A nanobody against a Nif11 domain-containing protein from Synechococcales

This site posed the problem of covering an uneven, largely helical surface, where aromatic rings and leucines stood beside small alanines, with polar groups and loops around the edge. The target was a Nif11 domain-containing protein from Synechococcales, and the binder was a nanobody, numbered here sequentially along its chain. Nothing was measured: all structures and effects on binding were computed.

Target sequence: MASDQFYLFAALASFSTEIQEKLRRVQTPEAILEIAAQHGYEITLEQLSYYADRLNGEHWIWVNKGEAWRKRFFAKERQLDLQSA

Starting nanobody: QVQLQESGGGLVQAGGSLKLSCTASGLTSSIIMMGWFRQIARKKREFVASIATSNGRTNYLDSVKGRFIISRDDAKNTLYLQMNSLKPEDTAVYYCAAISVSRPYDLRDFETYWGQGTQVTVSS

Structure prediction before any mutation:
């Protein structure tokens, strides 16, 4: 059930240029969960992180930025808004 | 293979209505989502609406919400787009699309199929 919703959201994201535009502008993984929920799909951070290296659309912000960038984007303790940045 | 054929386009006055149809054939049991797109000359193809085949959930381009209704008739293998309150900016070639997968957990196996398009022209 939860994997069906992730799969369907990924399909919708491949269709919708509006969703793609929103996805290109996210700054956190949680923003992606919110976009999915706004369009009727309940997905989890665990699912998104687990499948991230199998997504190849440019609208996924980590695609074409390398593995180190992707892992940092999903890293909970390193993704928090740091005051020193 | 999935094959899609659109119909129902034409010329209509602003404020009018049209209903587009798209008949799917081939390996239609593998389709997980169907939708409508539109393209104005020299612009990228724009998403209009989608419907998920497993649960019927719909999604719409914000500018068409409340005016366009996507629906599906499984018995006829037909996707519809009811377009109401048409505006000149809705003028475009409308394409039917379907996403097919061979396995539900293999995201690399998404295949998108397109129809040939049907012209919708809305005069002011």
């Amino acid at each position: 059930m939860a994997s069906d919703q992730f799969y369907l959201f990924a399909a919708l994201a491949s269709f919708s240029t509006e969703i793609q535009e929103k996805l290109r502008r996210v700054q956190t993984p949680e923003a992606i969960l919110e976009i999915a929920a706004q369009h009727g799909y309940e997905i989890t951070l665990e699912q998104l992180s687990y499948y991230a290296d199998r997504l190849n659309g440019e609208h996924w912000i980590w695609v074409n930025k390398g593995e180190a960038w992707r892992k940092r984007f999903f890293a909970k303790e390193r993704q928090l808004d740091l005051q020193s940045a | 293979q999935v094959q899609l054929q659109e119909s129902g386009g034409g010329l209509v006055q602003a404020g009018g209505s049209l209903k587009l149809s798209c008949t799917a054939s081939g390996l239609t049991s593998s389709i997980i989502m169907m939708g409508w797109f539109r393209q104005i000359a020299r612009k990228k193809r724009e998403f209009v609406a989608s419907i998920a085949t497993s649960n019927g959930r719909t999604n719409y381009l914000d500018s068409v919400k409340g005016r366009f209704i996507i629906s599906r008739d499984d018995a006829k293998n037909t996707l519809y787009l009811q377009m109401n309150s048409l505006k000149p900016e809705d003028t475009a070639v409308y394409y039917c699309a379907a996403i097919s997968v061979s396995r539900p957990y293999d995201l690399r196996d998404f295949e998108t199929y397109w129809g040939q398009g049907t012209q919708v022209t809305v005069s002011s």

Each variant was made from the parent sequence, meaning the best design up to that point, and compared with it. Substitutions always refer to the binder.

The first variant carried G35→Y in CDR1, where the glycine had only grazed target F15. The substitution was predicted to reduce affinity and was dropped. The model could not place this variant reliably, so its contacts were unknown. A large ring may not have fitted so close to F15.

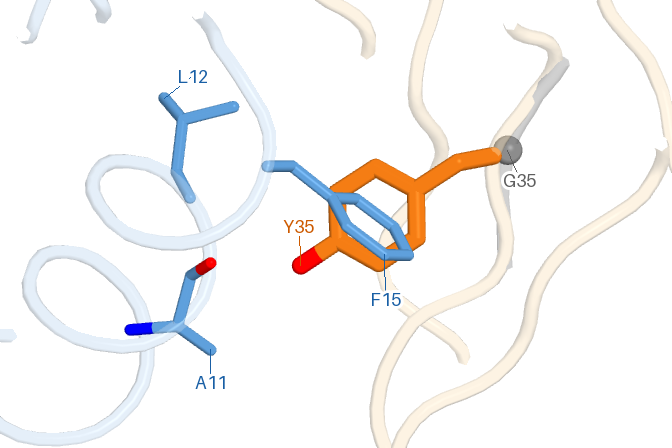
G35→Y near target A11, L12 and F15, with the variant laid onto the earlier pose, the old side chain gray, the new one orange and target residues blue. Each close-up shows one of several predicted models, with close polar atoms joined by dashes; the discussion ignores those that don't recur across predictions.

D106→V replaced a CDR3 aspartate at the margin of target Y7. The modelled complex appeared about as stable as before, and the parent sequence stayed. The valine found no lasting contact, suggesting that this position contributed little.

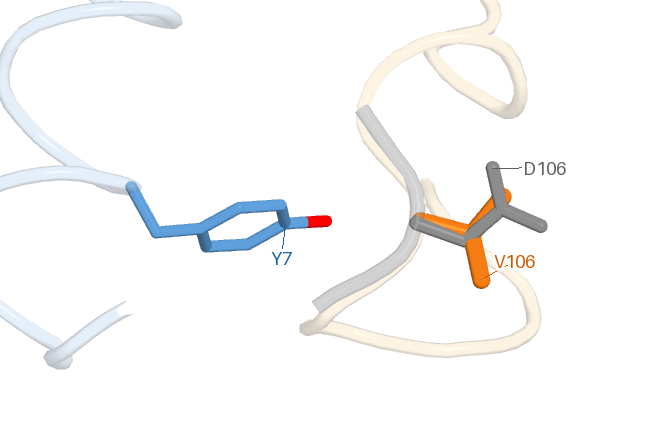
D106→V with target Y7.

Y105→F and D106→E changed neighbouring CDR3 residues that both brushed target Y7. Binding was expected to be neither stronger nor weaker, and neither was kept. The phenylalanine only skimmed target Y7, Y51 and R54, and the glutamate had no steady partner. Binder S50 lost its packing on target F15, and binder F110 its packing on target Y7, apparently at little net cost.

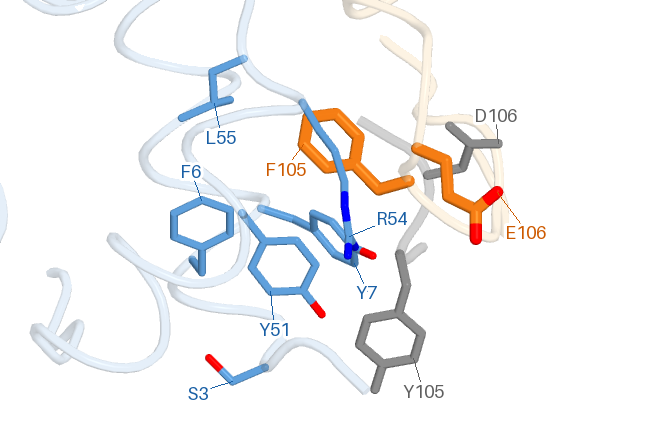
Y105→F and D106→E with target residues including Y7, Y51 and R54.

I99→F and P104→F came together in CDR3, where the isoleucine had rested on target A11 and F15 and the proline had scarcely reached target Y7. The pair was predicted to preserve affinity and was not adopted. Binder F99 met the same partners as the isoleucine, while F104 made no persistent contact. Binder D62 gained contact with target E18, but binder M33 left target L12, and binder S50 and A97 left target F15. The larger ring may have redistributed the packing without improving it.

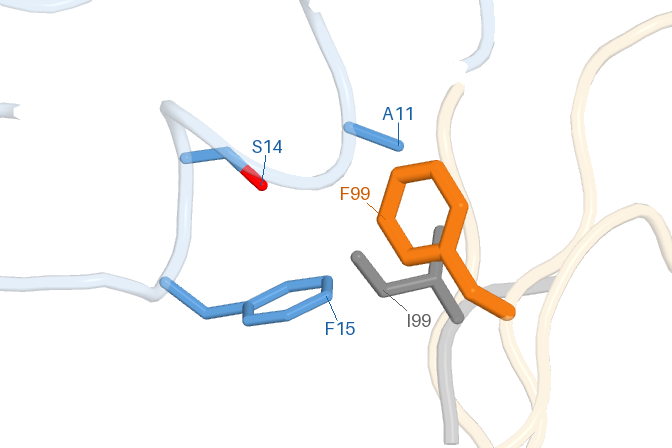
I99→F with target A11, S14 and F15.

Y105→G removed the tyrosine that had lightly touched target Y7. The computed complex looked about equally stable, so the parent sequence remained. The glycine backbone formed a hydrogen bond to Y7, while binder V101 slipped off that residue. The ring at 105 seemed dispensable in this background.

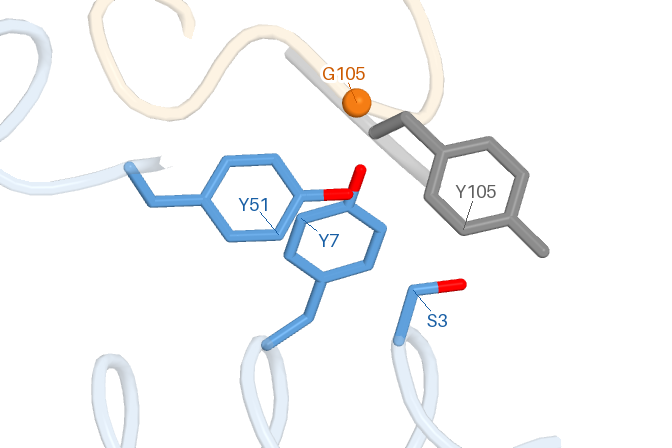
Y105→G with target S3, Y7 and Y51.

A97→P and R108→K altered a CDR3 alanine lying against target F15 and an arginine that barely reached target R54. No clear change in binding was expected, and both were set aside. The proline still met F15, and the lysine settled against R54. Target Y7 gained binder Y105 as a partner but lost I32 and V101, an exchange that may have evened out.

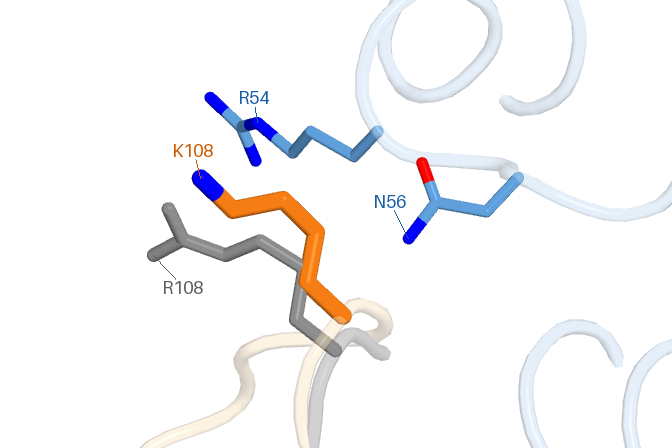
R108→K with target R54 and N56.

M33→I in CDR1 was combined with I99→L in CDR3. The methionine had covered target A11, L12 and F15, and the isoleucine A11 and F15. The pair was predicted to enhance affinity greatly, and this variant became the parent sequence. Both new side chains kept their predecessors' partners. Binder F47 gained a backbone hydrogen bond to target T17, and binder A52 drew away from target L8. These small changes did not explain so large a gain. Isoleucine is less flexible than methionine, and leucine branches farther from the backbone than isoleucine, so the pair may have fitted the helix more closely. Neither was tested alone.

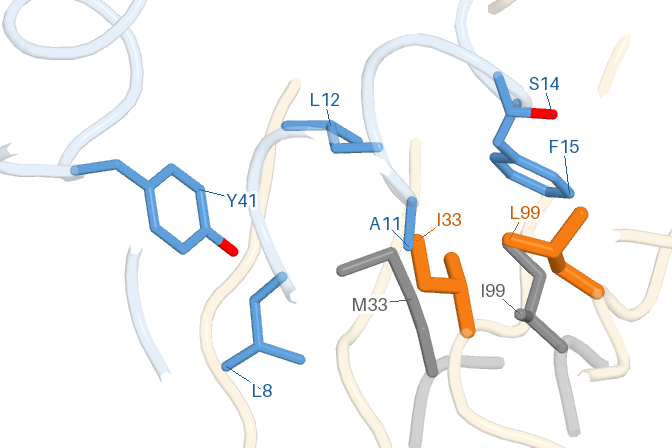
M33→I and I99→L with target residues including A11, L12 and F15.

G35→M returned to the glycine at the edge of target F15. The modelled complex appeared far less stable than that of the new parent sequence, and the substitution was discarded. The methionine did pack against F15, but binder I32 and I33 lost target A11, and I33 moved from target L12 to L8. Binder A52 also reached L8, and F47 reached L12. Together with the tyrosine result, this suggested that bulk at 35 pushed the helix out of its seat.

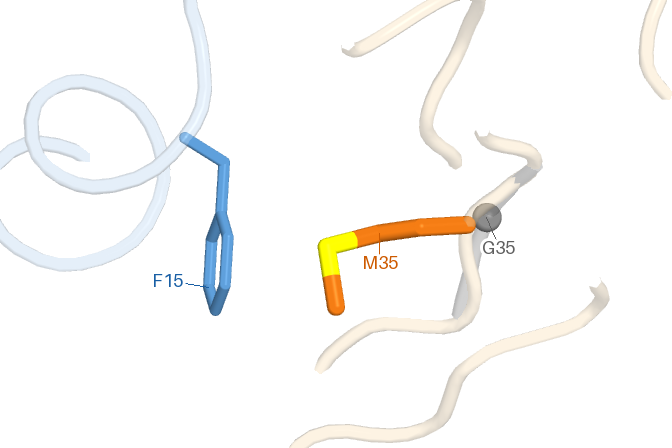
G35→M with target F15, the old binder laid onto the new pose.

S50→T and L107→M changed a CDR2 serine against target F15 and a CDR3 leucine nestled among target F6, Y7, Y51 and L55. Binding was expected to be much weaker, and the parent sequence stood. The methionine retained the leucine's partners, and the threonine touched target L12 as well as F15. Binder R108 gained a backbone hydrogen bond to target N56, but binder F47 lost F15. Crowding by the added methyl at 50 or a looser fit at 107 could have been responsible.

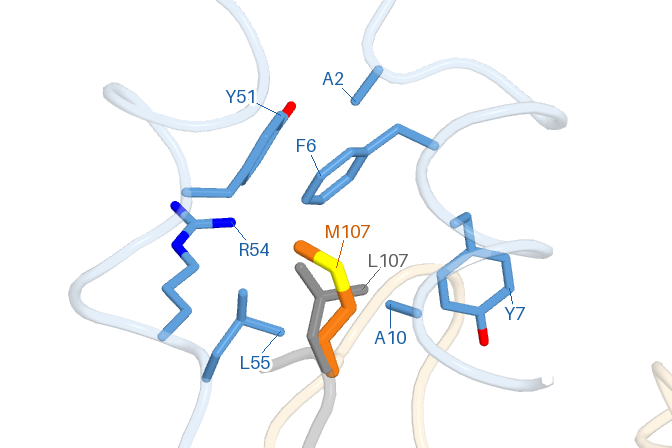
L107→M with target residues including F6, Y7, Y51 and L55.

V101→Q and F110→L were paired in CDR3. The valine had leaned on target Y7, and the phenylalanine had spanned target Y7, A10, A11 and S14. Predicted affinity was roughly preserved, and neither was carried forward. The glutamine formed a hydrogen bond to Y7, while the leucine reached only A11. Binder L107 traded target F6 and Y51 for A10, binder I32 lost A11, and binder Y105 met target D4. The new interactions may have offset the lost coverage.

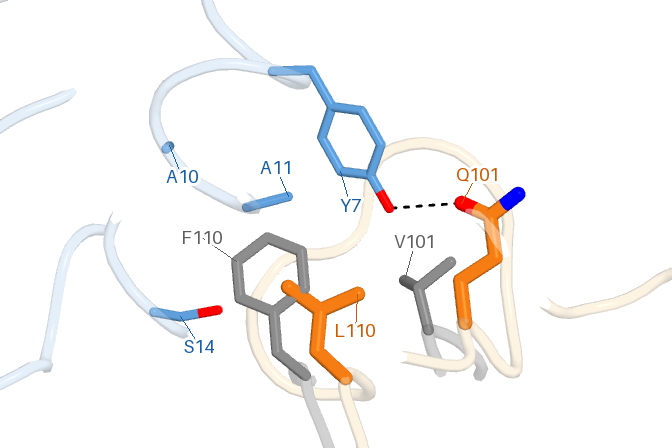
V101→Q and F110→L with target Y7, A10, A11 and S14.

L99→M and P104→Y replaced the leucine on target A11 and F15 and the proline near target Y7. The computed complex appeared much less stable, and the variant was dropped. The methionine kept both partners and added target S14, while the tyrosine had no steady contact, so the contacts offered no explanation. Since an aromatic at 104 had been tolerated earlier, the flexible methionine was a plausible cause, though this was not isolated.

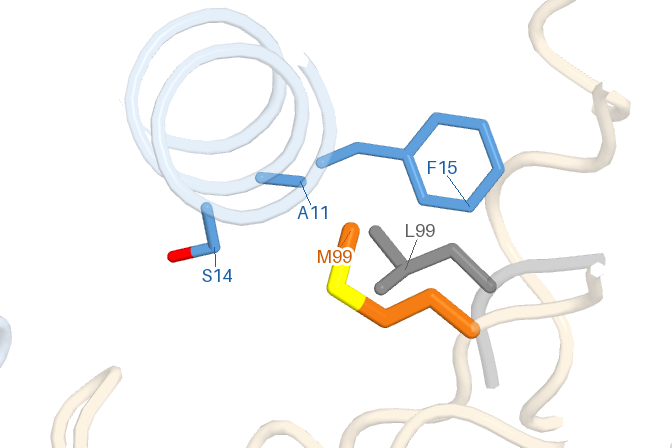
L99→M with target A11, S14 and F15.

R57→I changed a CDR2 arginine that had lain across target G40 and Y41 and donated a hydrogen bond to the G40 backbone. Binding was expected to be stronger, and this variant became the parent sequence. The isoleucine kept the packing on both residues without the hydrogen bond. A compact nonpolar side chain probably covered this loop at less cost than a long, charged one that had to shed water.

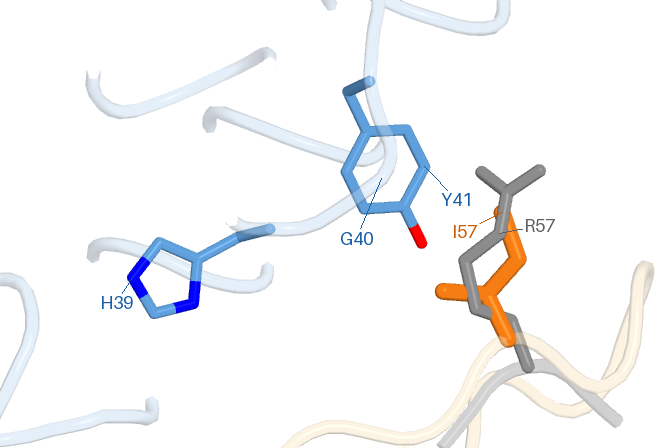
R57→I with target H39, G40 and Y41.

A52→N enlarged a CDR2 alanine that was only just within reach of target Y41. It was predicted to leave affinity about unchanged and was not retained. The asparagine formed a hydrogen bond to Y41, which perhaps merely replaced bonds to water.

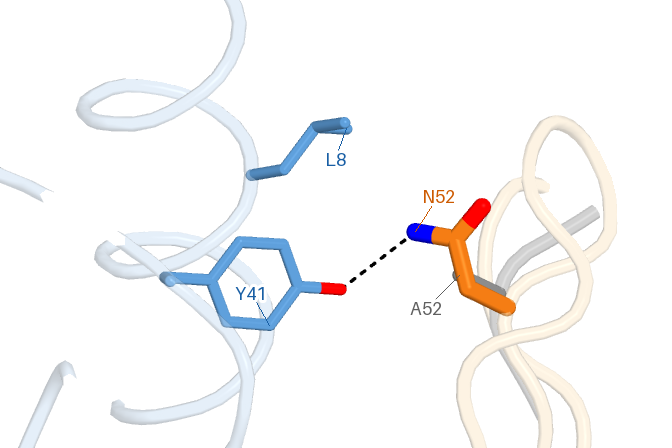
A52→N with target L8 and Y41.

S50→I and A97→I enlarged small residues in CDR2 and CDR3, both of which had touched target F15. The modelled complex appeared far less stable, and both were rejected. Each isoleucine met F15, and I50 also met target L12. However, binder I33 exchanged target A11 and L12 for L8, and binder F47 lost its hydrogen bond to target T17. As with G35→M, binder A52 reached L8 and F47 reached L12, suggesting that crowding around F15 had again shifted the helix.

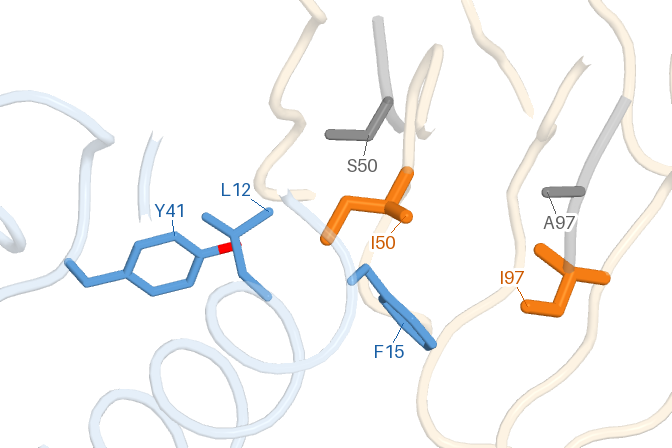
S50→I and A97→I with target L12, F15 and Y41.

I57→N put an amide in place of the isoleucine resting on target G40 and Y41. Binding was expected to be weaker, so the isoleucine stayed. The asparagine made hydrogen bonds to target Y41 and the backbone of target H39, but gave up the packing. As the arginine comparison had implied, this loop seemed to favor nonpolar cover over hydrogen bonds from position 57.

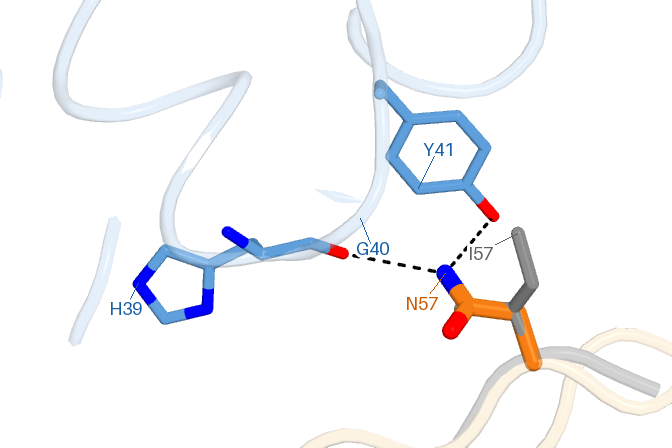
I57→N with target H39, G40 and Y41.

D106→T and T112→F changed CDR3 residues on the fringes of target Y7 and F15, respectively. Predicted affinity held about level, and neither was kept. The threonine remained peripheral, while the phenylalanine packed against target S14 and F15. That gain may have been cancelled as binder L107, R108 and F110 lost target L55, R54 and Y7, respectively.

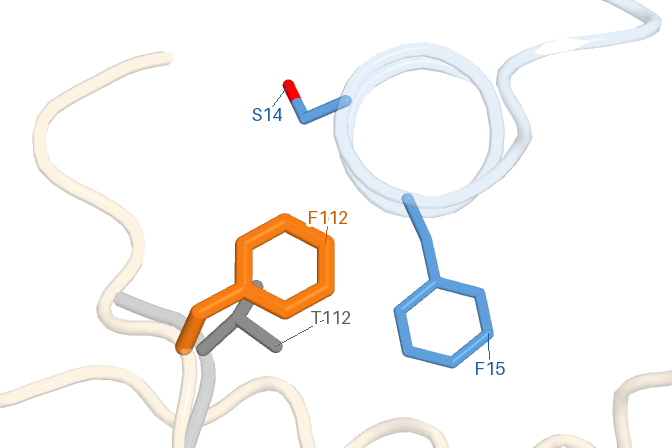
T112→F with target S14 and F15.

The best design overall carried M33→I, I99→L and R57→I. It was predicted to bind far better than the starting nanobody, and its interface was modelled with confidence.

Final nanobody: QVQLQESGGGLVQAGGSLKLSCTASGLTSSIIIMGWFRQIARKKREFVASIATSNGITNYLDSVKGRFIISRDDAKNTLYLQMNSLKPEDTAVYYCAALSVSRPYDLRDFETYWGQGTQVTVSS

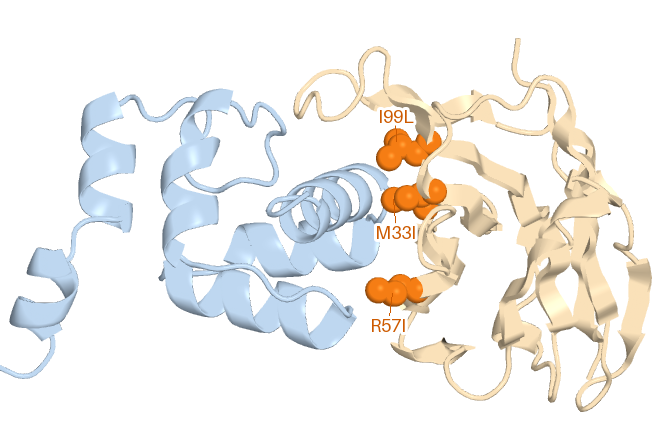
The whole final complex, with the target pale blue, the binder pale orange and the side chains that differ from the start as orange spheres.

The predictions favored a close nonpolar fit around target A11, L12 and F15, supplied by branched aliphatic side chains, isoleucine at binder 33 and leucine at 99, whose benefit was seen only as a pair. Binder F37 and F47 flanked target F15, with small residues at 35, 50 and 97. The target's G40 and Y41 loop favored isoleucine at 57 over arginine or asparagine. Binder L107 and F110 covered the area around target Y7, although leucine at 110 was tolerated alongside V101→Q, and binder N59 supplied hydrogen bonds to target H39. Changes at 105 and 106 made little predicted difference.

The predictions argued against bulk at 35 and, less certainly because these changes came in pairs, against branched residues at 50 and methionine at 99 or 107. An added contact or hydrogen bond was no sign of stronger predicted binding, least of all when the packing around target F15 was disturbed.